The binder covers a mostly helical surface of a bacterial DUF3144 domain-containing protein, where aspartates and glutamates lie among aromatic and aliphatic side chains.

Target sequence: MTHDDRDNETWLLDATDEIVSAKAEIGFAAMTSIQRVTYCLWVADYGMRNAGDLTTAIDLFASFMRDGHVAAKEAGLPHSAHMFSLSIADLEARYLGLFDGVVNEIRAV

The starting binder, an antibody Fv: VH: QVQLVQSGAEVKKPGASVKVSCKASGYTRKVRGINWVRQAPGQGLEWMGEIFILRSETYYDEKFQGRVTMTRDTSISTAYMELSRLRSDDTAVYYCARDIFTPNGFEDYWGQGTTVTVSS VL: DIQMTQSPSFLSASVGDRVTITCRASQSISNRLAWYQQKPEKAPKRLIYRASNLLSGVPSRFSGSGSGTEFTLTISSLQPEDFATYYCQQNSGFYKTFGQGTKLEIK

Backbone model:
């Protein structure tokens, strides 16, 4: 058993510790495209799992959809780019169904 | 399933502090936020605040700002709520609660409640 | 802080009645409104999220509506197990607020 056997939700929570620390230390813009898309995914996940909508995600990082889309395209991550291209309402309806595909894509890098 | 188990009842004098614990049993890596809600005898529900376990971020209702402190110890999956400068109208049942959005809608988990009695 | 005002505070009704409970927010909360049911000596139970979405296992006689500042919970045909206290809760940001509650009693 290794950390690679983690379910995707646990993986994201673990990855977030490093990503949130990096953002605090060097700022979002200085992070790699993979780090930036992972942060924006965590912001979406935070809102959806805690609130059942993206209100707190927007409060936490207002540009997470735009910045997540830009970072996903830079990293060549089509599932992530698709998710961040949705309207807020569409993402609220679809996030839990899209989650595993997006995380699997990020983890494969 | 996740269970939330709270510390036992407390009797306090005015001016004292109380610290209530809330331990998440079961798989705890996905316990993200713990809400604290109180209910005075015969009264309604009152949201006190929330702590997010992994990053120790806190949000307090304005009524309790300056008297409440929410903390956590991730090594034992436990959240704490401390209320200082107690007065008789702080007599209530104090709940910790976790809710999380899933494909089946919200899943609500509530601790059993901790009765705090403040009397002279 | 967003204030939530419920009306009525008390409601007396008979089995089979249609019951409506209203909740008003002091500012727009879009559809970020939940309804809770609490029976004596029990923890509250969420019935509705985002104003109108029933949680799994909640009977279809419960419905919610509204957006912005005005919200309603309706029970279309009251059953004996529905006698409880009902709370609305806004959750449109990091801070949450319960309404003061509506106690529903058997007439």
């Amino acid at each position: 058993m290794t950390h690679d056997d983690r379910d995707n939700e646990t993986w994201l929570l673990d990855a977030t510790d490093e990503i949130v620390s990096a953002k605090a230390e060097i700022g979002f813009a200085a992070m790699t495209s993979i780090q930036r898309v992972t942060y924006c995914l965590w912001v979406a996940d935070y809102g959806m799992r805690n609130a059942g909508d993206l209100t707190t995600a927007i409060d936490l990082f207002a540009s997470f959809m735009r910045d997540g889309h830009v970072a996903a395209k830079e990293a060549g991550l089509p599932h992530s780019a698709h998710m961040f291209s949705l309207s807020i309402a569409d993402l609220e309806a679809r996030y839990l169904g899209l989650f595993d595909g997006v995380v699997n894509e990020i983890r494969a890098v | 399933q996740v269970q939330l188990v709270q510390s036992g009842a407390e009797v306090k004098k005015p001016g004292a502090s109380v610290k209530v614990s809330c331990k998440a049993s079961g798989y705890t890596r996905k316990v993200r936020g713990i809400n604290w809600v109180r209910q005075a005898p015969g009264q309604g529900l009152e949201w006190m605040g929330e702590i997010f376990i992994l990053r120790s971020e806190t949000y307090y209702d304005e009524k309790f700002q300056g008297r409440v402190t929410m903390t956590r110890d991730t090594s034992i999956s436990t959240a704490y709520m401390e209320l200082s400068r107690l007065r008789s109208d702080d007599t209530a049942v104090y709940y910790c609660a976790r809710d999380i959005f899933t494909p089946n809608g919200f899943e609500d988990y509530w601790g059993q409640g901790t009765t705090v009695t403040v009397s002279s | 802080d967003i204030q939530m005002t419920q009306s009525p505070s008390f409601l007396s009704a008979s089995v089979g009645d249609r019951v409506t409970i209203t909740c008003r927010a002091s500012q727009s909360i879009s559809n970020r409104l939940a309804w809770y049911q609490q029976k004596p000596e029990k923890a509250p139970k969420r019935l509705i999220y985002r104003a109108s979405n029933l949680l799994s296992g909640v009977p279809s006689r419960f419905s919610g509506s509204g957006s912005g500042t005005e919200f309603t919970l309706t029970i279309s045909s009251l059953q004996p197990e529905d006698f409880a206290t009902y709370y609305c809760q806004q959750n449109s940001g990091f801070y949450k607020t319960f309404g003061q509650g509506t106690k529903l009693e058997i007439k």

The prefixes H: and L: mark the binder's heavy and light chains, and target residues have no prefix. Numbering is sequential along each chain. All structures and outcomes here are computed predictions, untested by experiment. Each design is made from the best so far, called the reference, and compared with it.

In the starting binder, H:Y59 grazes Y46, while L:F94 in CDR-L3 rests against Y46, T56 and D59. What consequence do H:Y59H and L:F94L together have for binding?

Prediction: Binding becomes much weaker. The binder cannot be placed reliably, so its new contacts are unknown. Leucine may cover the target less well than a flat ring, but either mutation could be responsible. The start remains the reference.

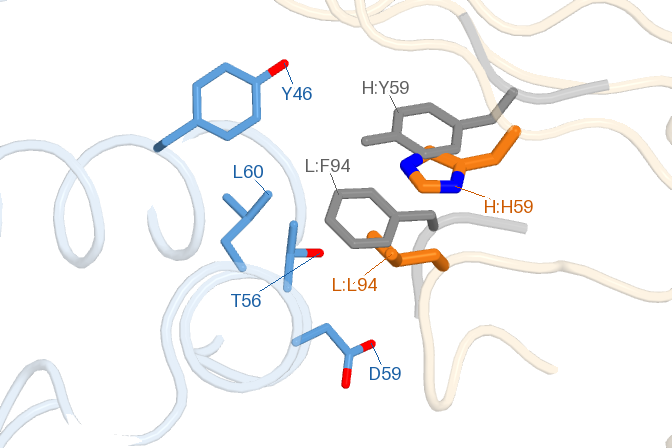
L:F94L and H:Y59H near Y46, T56, D59 and L60, with old side chains in gray, new ones in orange and target residues in blue. Only one of the repeated predictions is pictured each time, with dashes for its possible hydrogen bonds; the text goes by what most predictions agree on, which may be fewer bonds.

H:R55 in CDR-H2 lies against V20. In which direction does H:R55I shift affinity?

Prediction: Neither; affinity is likely about the same. Isoleucine meets both V20 and W42, a reasonable hydrophobic match. Elsewhere contacts come and go, with H:R32 reaching Y46 as L:F94 leaves it, so gains and losses may cancel. The reference stands.

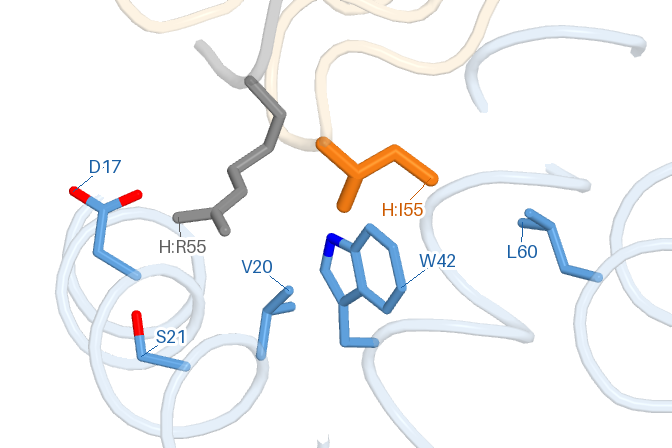
H:R55I beside D17, V20, S21, W42 and L60.

In the same loop, H:F52 sits against Y46 and N50. Might the H:F52L design be expected to bind more poorly?

Prediction: Yes, poorer binding is expected. No dependable bound structure emerges, so contacts cannot tell us why. Leucine is still hydrophobic, which suggests a problem of shape or size. The mutation is dropped.

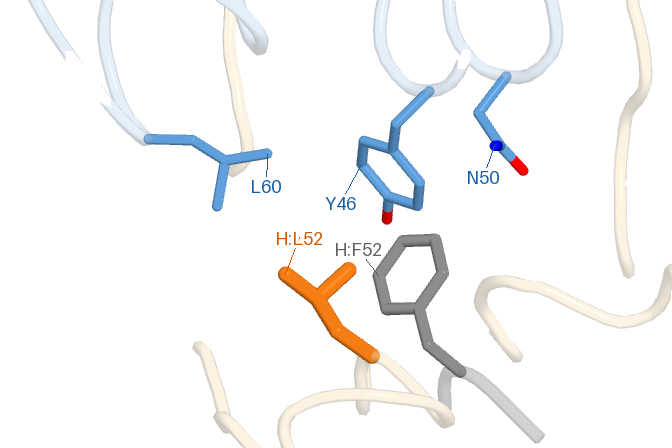
H:F52L beside Y46, N50 and L60.

Take H:F52 again, against Y46 and N50, along with H:P103 in CDR-H3, which touches L96. What do H:F52I and H:P103N do to binding?

Prediction: Binding becomes much stronger. H:I52 keeps Y46 and trades N50 for W42 and L60, while H:N103 stays against L96. H:R29 also gains contact with L13 and a salt bridge to D17. Isoleucine branches closer to the backbone than leucine and may fit this hydrophobic patch better, though replacing proline could also help by relaxing CDR-H3. We cannot divide the credit, and both mutations enter the new reference.

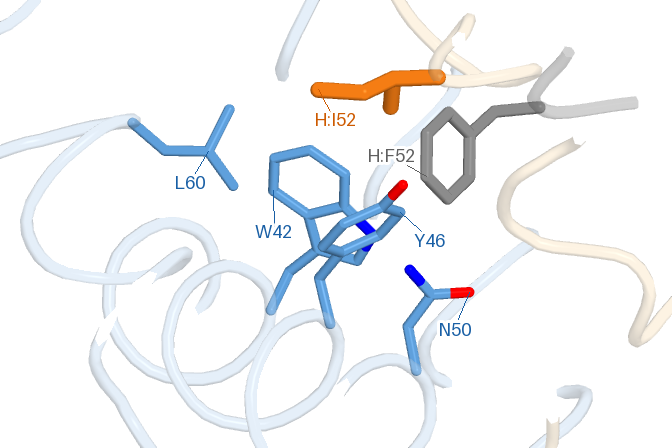
H:F52I among W42, Y46, N50 and L60.

H:R32 in CDR-H1 forms salt bridges with E9 and D45 and lies along Y46 and the like-charged R49. L:F94 now covers Y46, T56, D59 and L60, with a backbone hydrogen bond to D59. Which way do H:R32K and L:F94N move affinity?

Prediction: Downward; affinity likely drops sharply. The complex is too uncertain to read. Lysine keeps the charge but lacks arginine's broad hydrogen-bonding head, and asparagine gives up an aromatic surface, so either loss could matter. Neither mutation is kept.

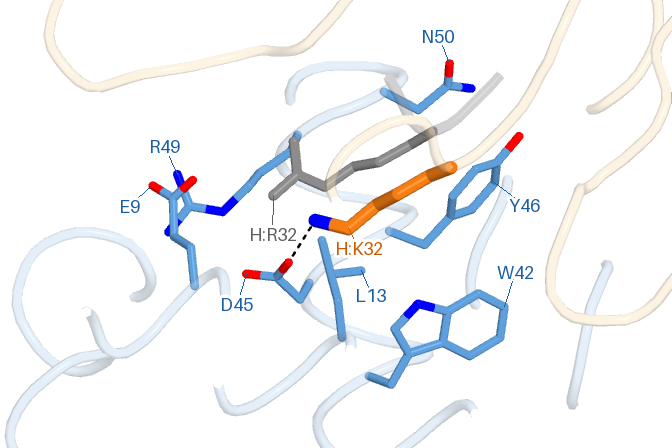
H:R32K near E9, D45, Y46 and R49.

H:G33 in CDR-H1 only skims Y46 and N50, and L:R50 in CDR-L2 donates a hydrogen bond to the backbone of G52. Should we expect poorer binding from H:G33I with L:R50S?

Prediction: Yes, much poorer. H:I33 presses against Y46 and N50, but H:E50 loses its hydrogen bonds to them and H:R32 leaves Y46. L:S50 loses the G52 bond and just brushes D53. The added bulk may displace useful neighbors, while serine seems too short to replace arginine. The reference is unchanged.

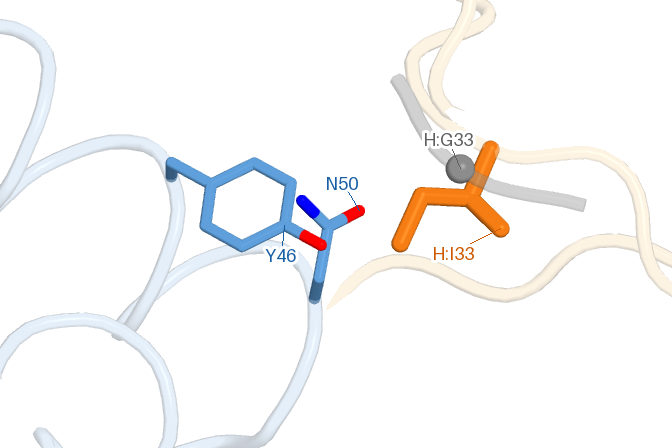
H:G33I next to Y46 and N50.

In the current reference, H:R55 contacts V20 and W42, hydrogen-bonds to Y39 and sits near the positive K23. What consequence does H:R55I have in this setting?

Prediction: Binding becomes stronger. Isoleucine retains V20 and W42, giving up the Y39 bond but removing the charge near K23. That repulsion is not seen in the starting binder, which may explain why the same mutation makes little difference there. This design becomes the reference.

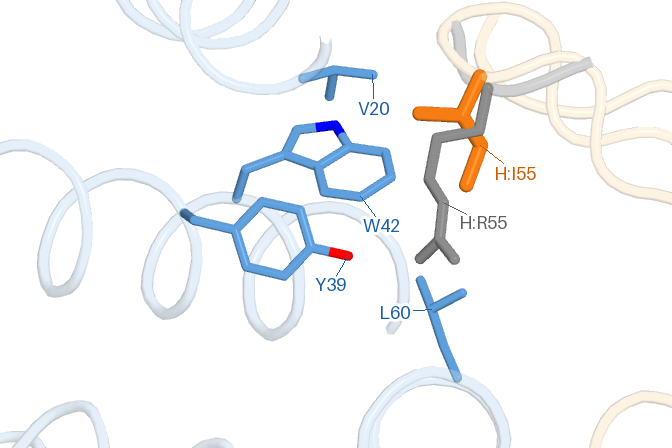
H:R55I beside V20, Y39, W42 and L60.

H:L54 in CDR-H2 nestles among L13, T16, D17 and W42, while L:G93 in CDR-L3 makes a backbone hydrogen bond to T55. Where does affinity go with H:L54E and L:G93T?

Prediction: Downward, and likely a long way. H:E54 keeps L13 and hydrogen-bonds to W42, but loses T16 and D17. L:T93 loses the T55 bond and only grazes T56 and D59. A carboxylate plausibly suits neither the hydrophobic patch nor nearby D17, and threonine may distort the light-chain loop. Both are discarded.

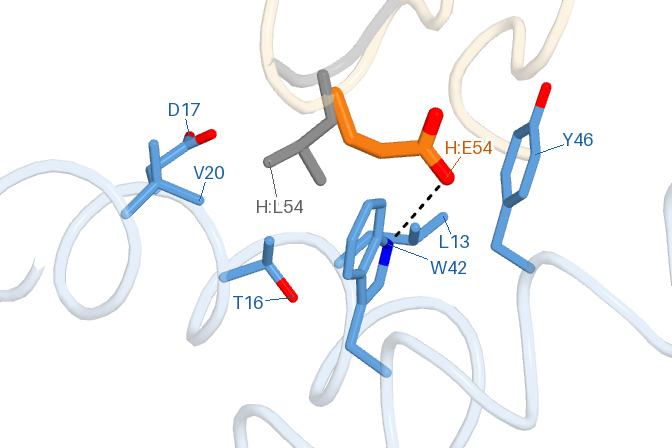
H:L54E among L13, T16, D17 and W42.

L:R50 hydrogen-bonds to the backbone of G52, and the backbone of L:G93 bonds to T55. Might a design with L:R50K and L:G93L bind less well?

Prediction: Yes, far weaker binding is expected. Those bonds disappear, leaving L:K50 in faint contact with G52 and D53, and L:L93 with T55 and D59. L:F94 also slips off Y46. Keeping a positive charge apparently does not preserve arginine's bonding geometry. We keep the reference.

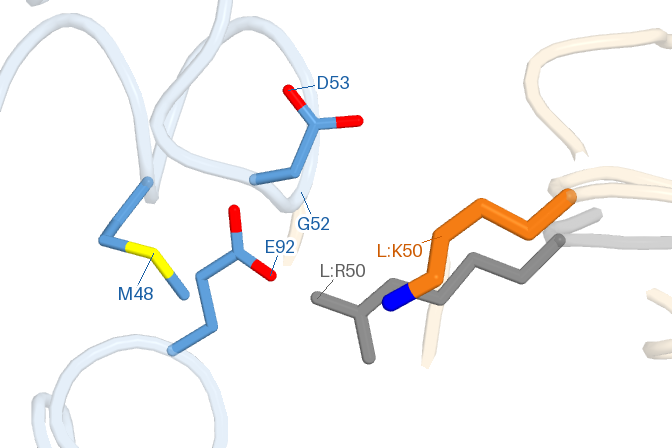
L:R50K near M48, G52, D53 and E92.

Now consider L:G93 alone, with its backbone bond to T55. How does L:G93L affect binding?

Prediction: Binding becomes weaker. Leucine again loses the bond and scarcely reaches T55 and D59. Since threonine loses it too, glycine probably permits a backbone shape or close approach that larger residues hinder. The drop is smaller than with L:R50K included, suggesting that lysine adds a cost of its own. Glycine stays.

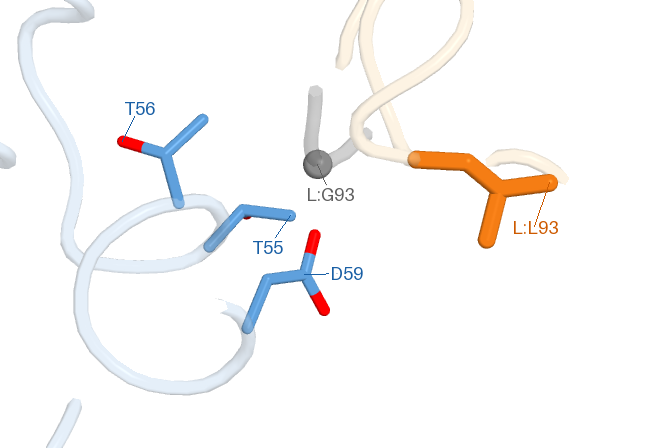
L:G93L beside T55, T56 and D59.

In CDR-H1, H:K30 forms salt bridges with D7 and E9, while H:R32 pairs with E9 and D45 and rests on Y46 and R49. In which direction do H:K30T and H:R32Y shift affinity?

Prediction: Downward; a large drop is likely. H:T30 merely brushes L13, and H:Y32 keeps only R49. H:R29 also loses L13, and H:I52 loses L60. Removing positive charges from opposite an acidic patch is the likely cause, and neither mutation goes forward.

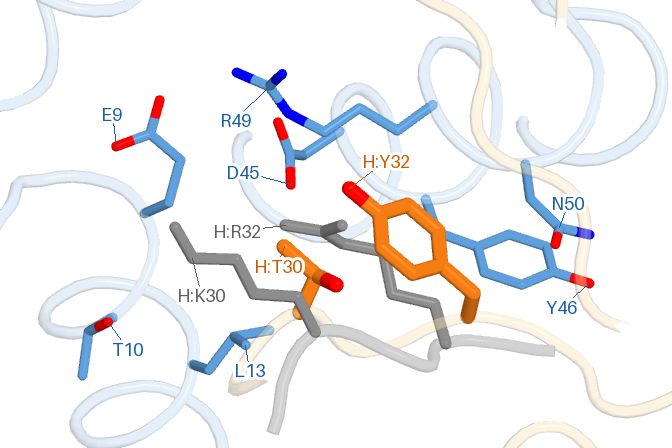
H:R32Y and H:K30T near E9, L13, D45 and R49.

H:R32 pairs with E9 and D45, and L:R32 in CDR-L1 pairs with D53 and E92 while touching T55. Would you expect H:R32W with L:R32K to bind more poorly?

Prediction: Yes, much more poorly. Tryptophan still lies against Y46 and R49 but cannot form salt bridges, and L:K32 holds only D53. H:R29 loses L13 and D17 as well. Aromatic packing seems a poor substitute for charge pairing, although the mutations' effects are not separated. The reference holds.

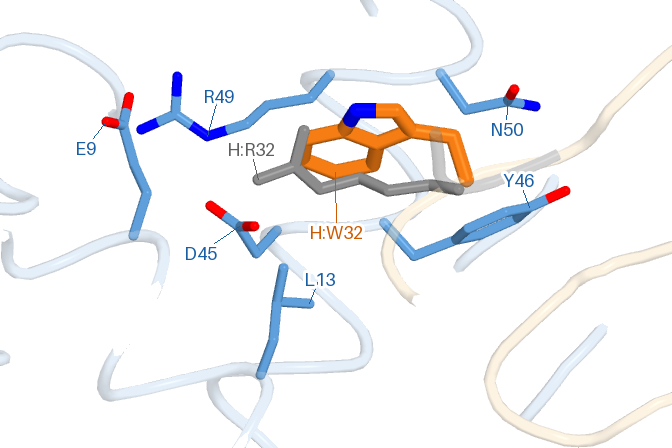
H:R32W near E9, D45, Y46 and R49.

Return to H:K30, paired with D7 and E9, and H:R32, paired with E9 and D45. What follows for binding from H:K30I and H:R32S?

Prediction: Binding becomes much weaker. H:I30 finds no lasting contact, and H:S32 touches only N50. Across the interface, L:G93 loses its T55 bond and L:F94 leaves Y46. Again the missing salt bridges offer the simplest explanation, and the design is set aside.

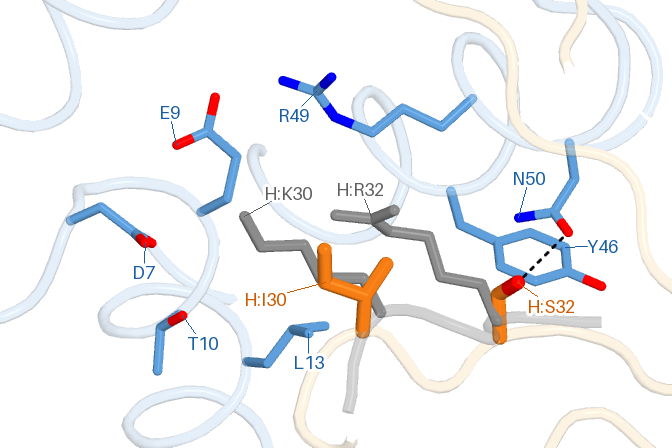
H:R32S and H:K30I near D7, E9, R49 and N50.

H:S56 in CDR-H2 has no consistent contact with the target, and H:D99 in CDR-H3 lies at the fringe of R49 and N50. Which way do H:S56G and H:D99N move affinity?

Prediction: Upward; affinity likely rises. The contacts do not explain it, since neither position gains any and H:K30 loses its salt bridge to E9. Glycine might ease a loop turn, or removing a negative charge might suit this acidic target. Both mutations join the reference.

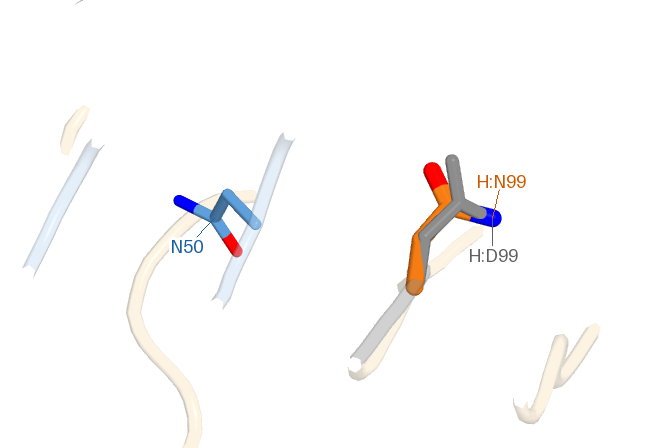
H:D99N beside N50.

H:I100 in CDR-H3 makes only glancing contact with R49. Might H:I100Y weaken binding?

Prediction: No; binding should be similar. Tyrosine reaches E9 and hydrogen-bonds to it, and H:K30 regains its E9 salt bridge. These polar contacts may only repay the cost of displacing water. The reference keeps isoleucine.

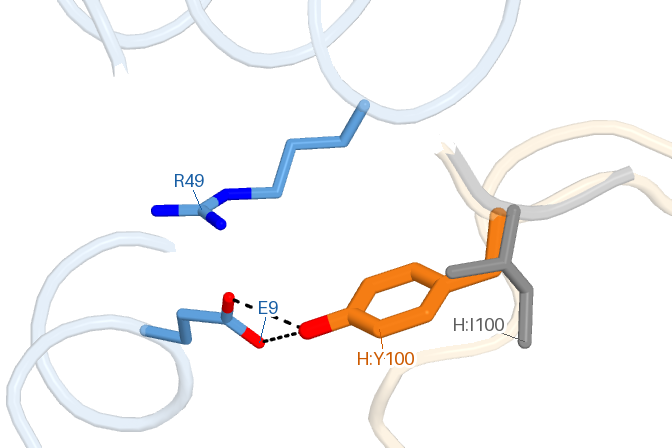
H:I100Y near E9 and R49.

L:R32 now rests against D53 and T55 and forms a salt bridge with E92. What consequence does L:R32H have for binding?

Prediction: Essentially none. Histidine keeps D53 and T55, and its hydrogen bond to D53 may offset the lost E92 bridge. Elsewhere, H:L54 loses contact with L13. The mutation is not adopted.

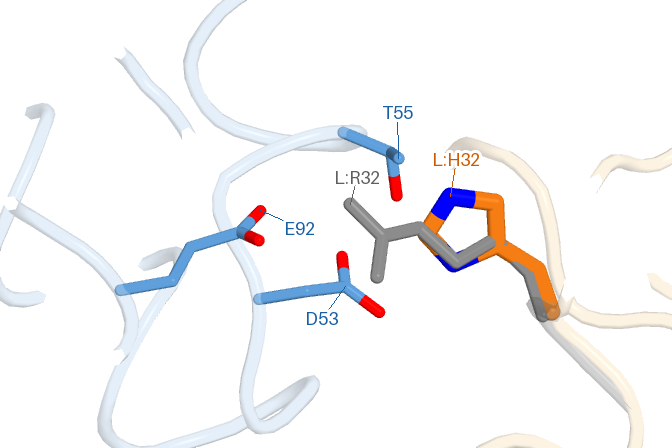
L:R32H beside D53, T55 and E92.

The best design overall carries H:F52I, H:R55I, H:S56G, H:D99N and H:P103N. It is predicted to bind much more strongly than the start, and its interface is modelled with confidence.

Final sequence: VH: QVQLVQSGAEVKKPGASVKVSCKASGYTRKVRGINWVRQAPGQGLEWMGEIIILIGETYYDEKFQGRVTMTRDTSISTAYMELSRLRSDDTAVYYCARNIFTNNGFEDYWGQGTTVTVSS VL: DIQMTQSPSFLSASVGDRVTITCRASQSISNRLAWYQQKPEKAPKRLIYRASNLLSGVPSRFSGSGSGTEFTLTISSLQPEDFATYYCQQNSGFYKTFGQGTKLEIK

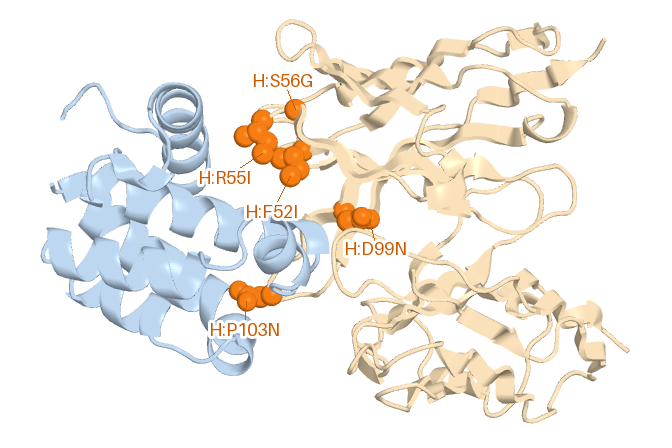
The final complex, with the target in pale blue, the binder in pale orange and side chains that differ from the start as orange spheres.

So what does this target want from a binder? The predictions favor aliphatic side chains over the patch formed by L13, V20, W42, Y46 and L60, here H:I52, H:L54 and H:I55. Shape and setting appear to matter: leucine at H:52 fares worse than phenylalanine, isoleucine there is tested only alongside H:N103, and H:I55 helps only after that pair is in place.

Facing the acidic D7, E9, D14, D17 and D45, they favor positive side chains at H:29, H:30 and H:32. Every design replacing H:R32 fares much worse, though each also carries another mutation. H:F101 and H:F106 provide aromatic cover around G52, but their importance is untested. On the light chain, the predictions favor aromatic L:F94, the reach of L:R50 to the backbone of G52, and glycine at L:93, while L:32 accepts arginine or histidine.

They argue against stripping positive charge from CDR-H1 or enlarging L:G93 and, on the evidence of paired mutations only, against bulk at H:33 or an acid at H:54.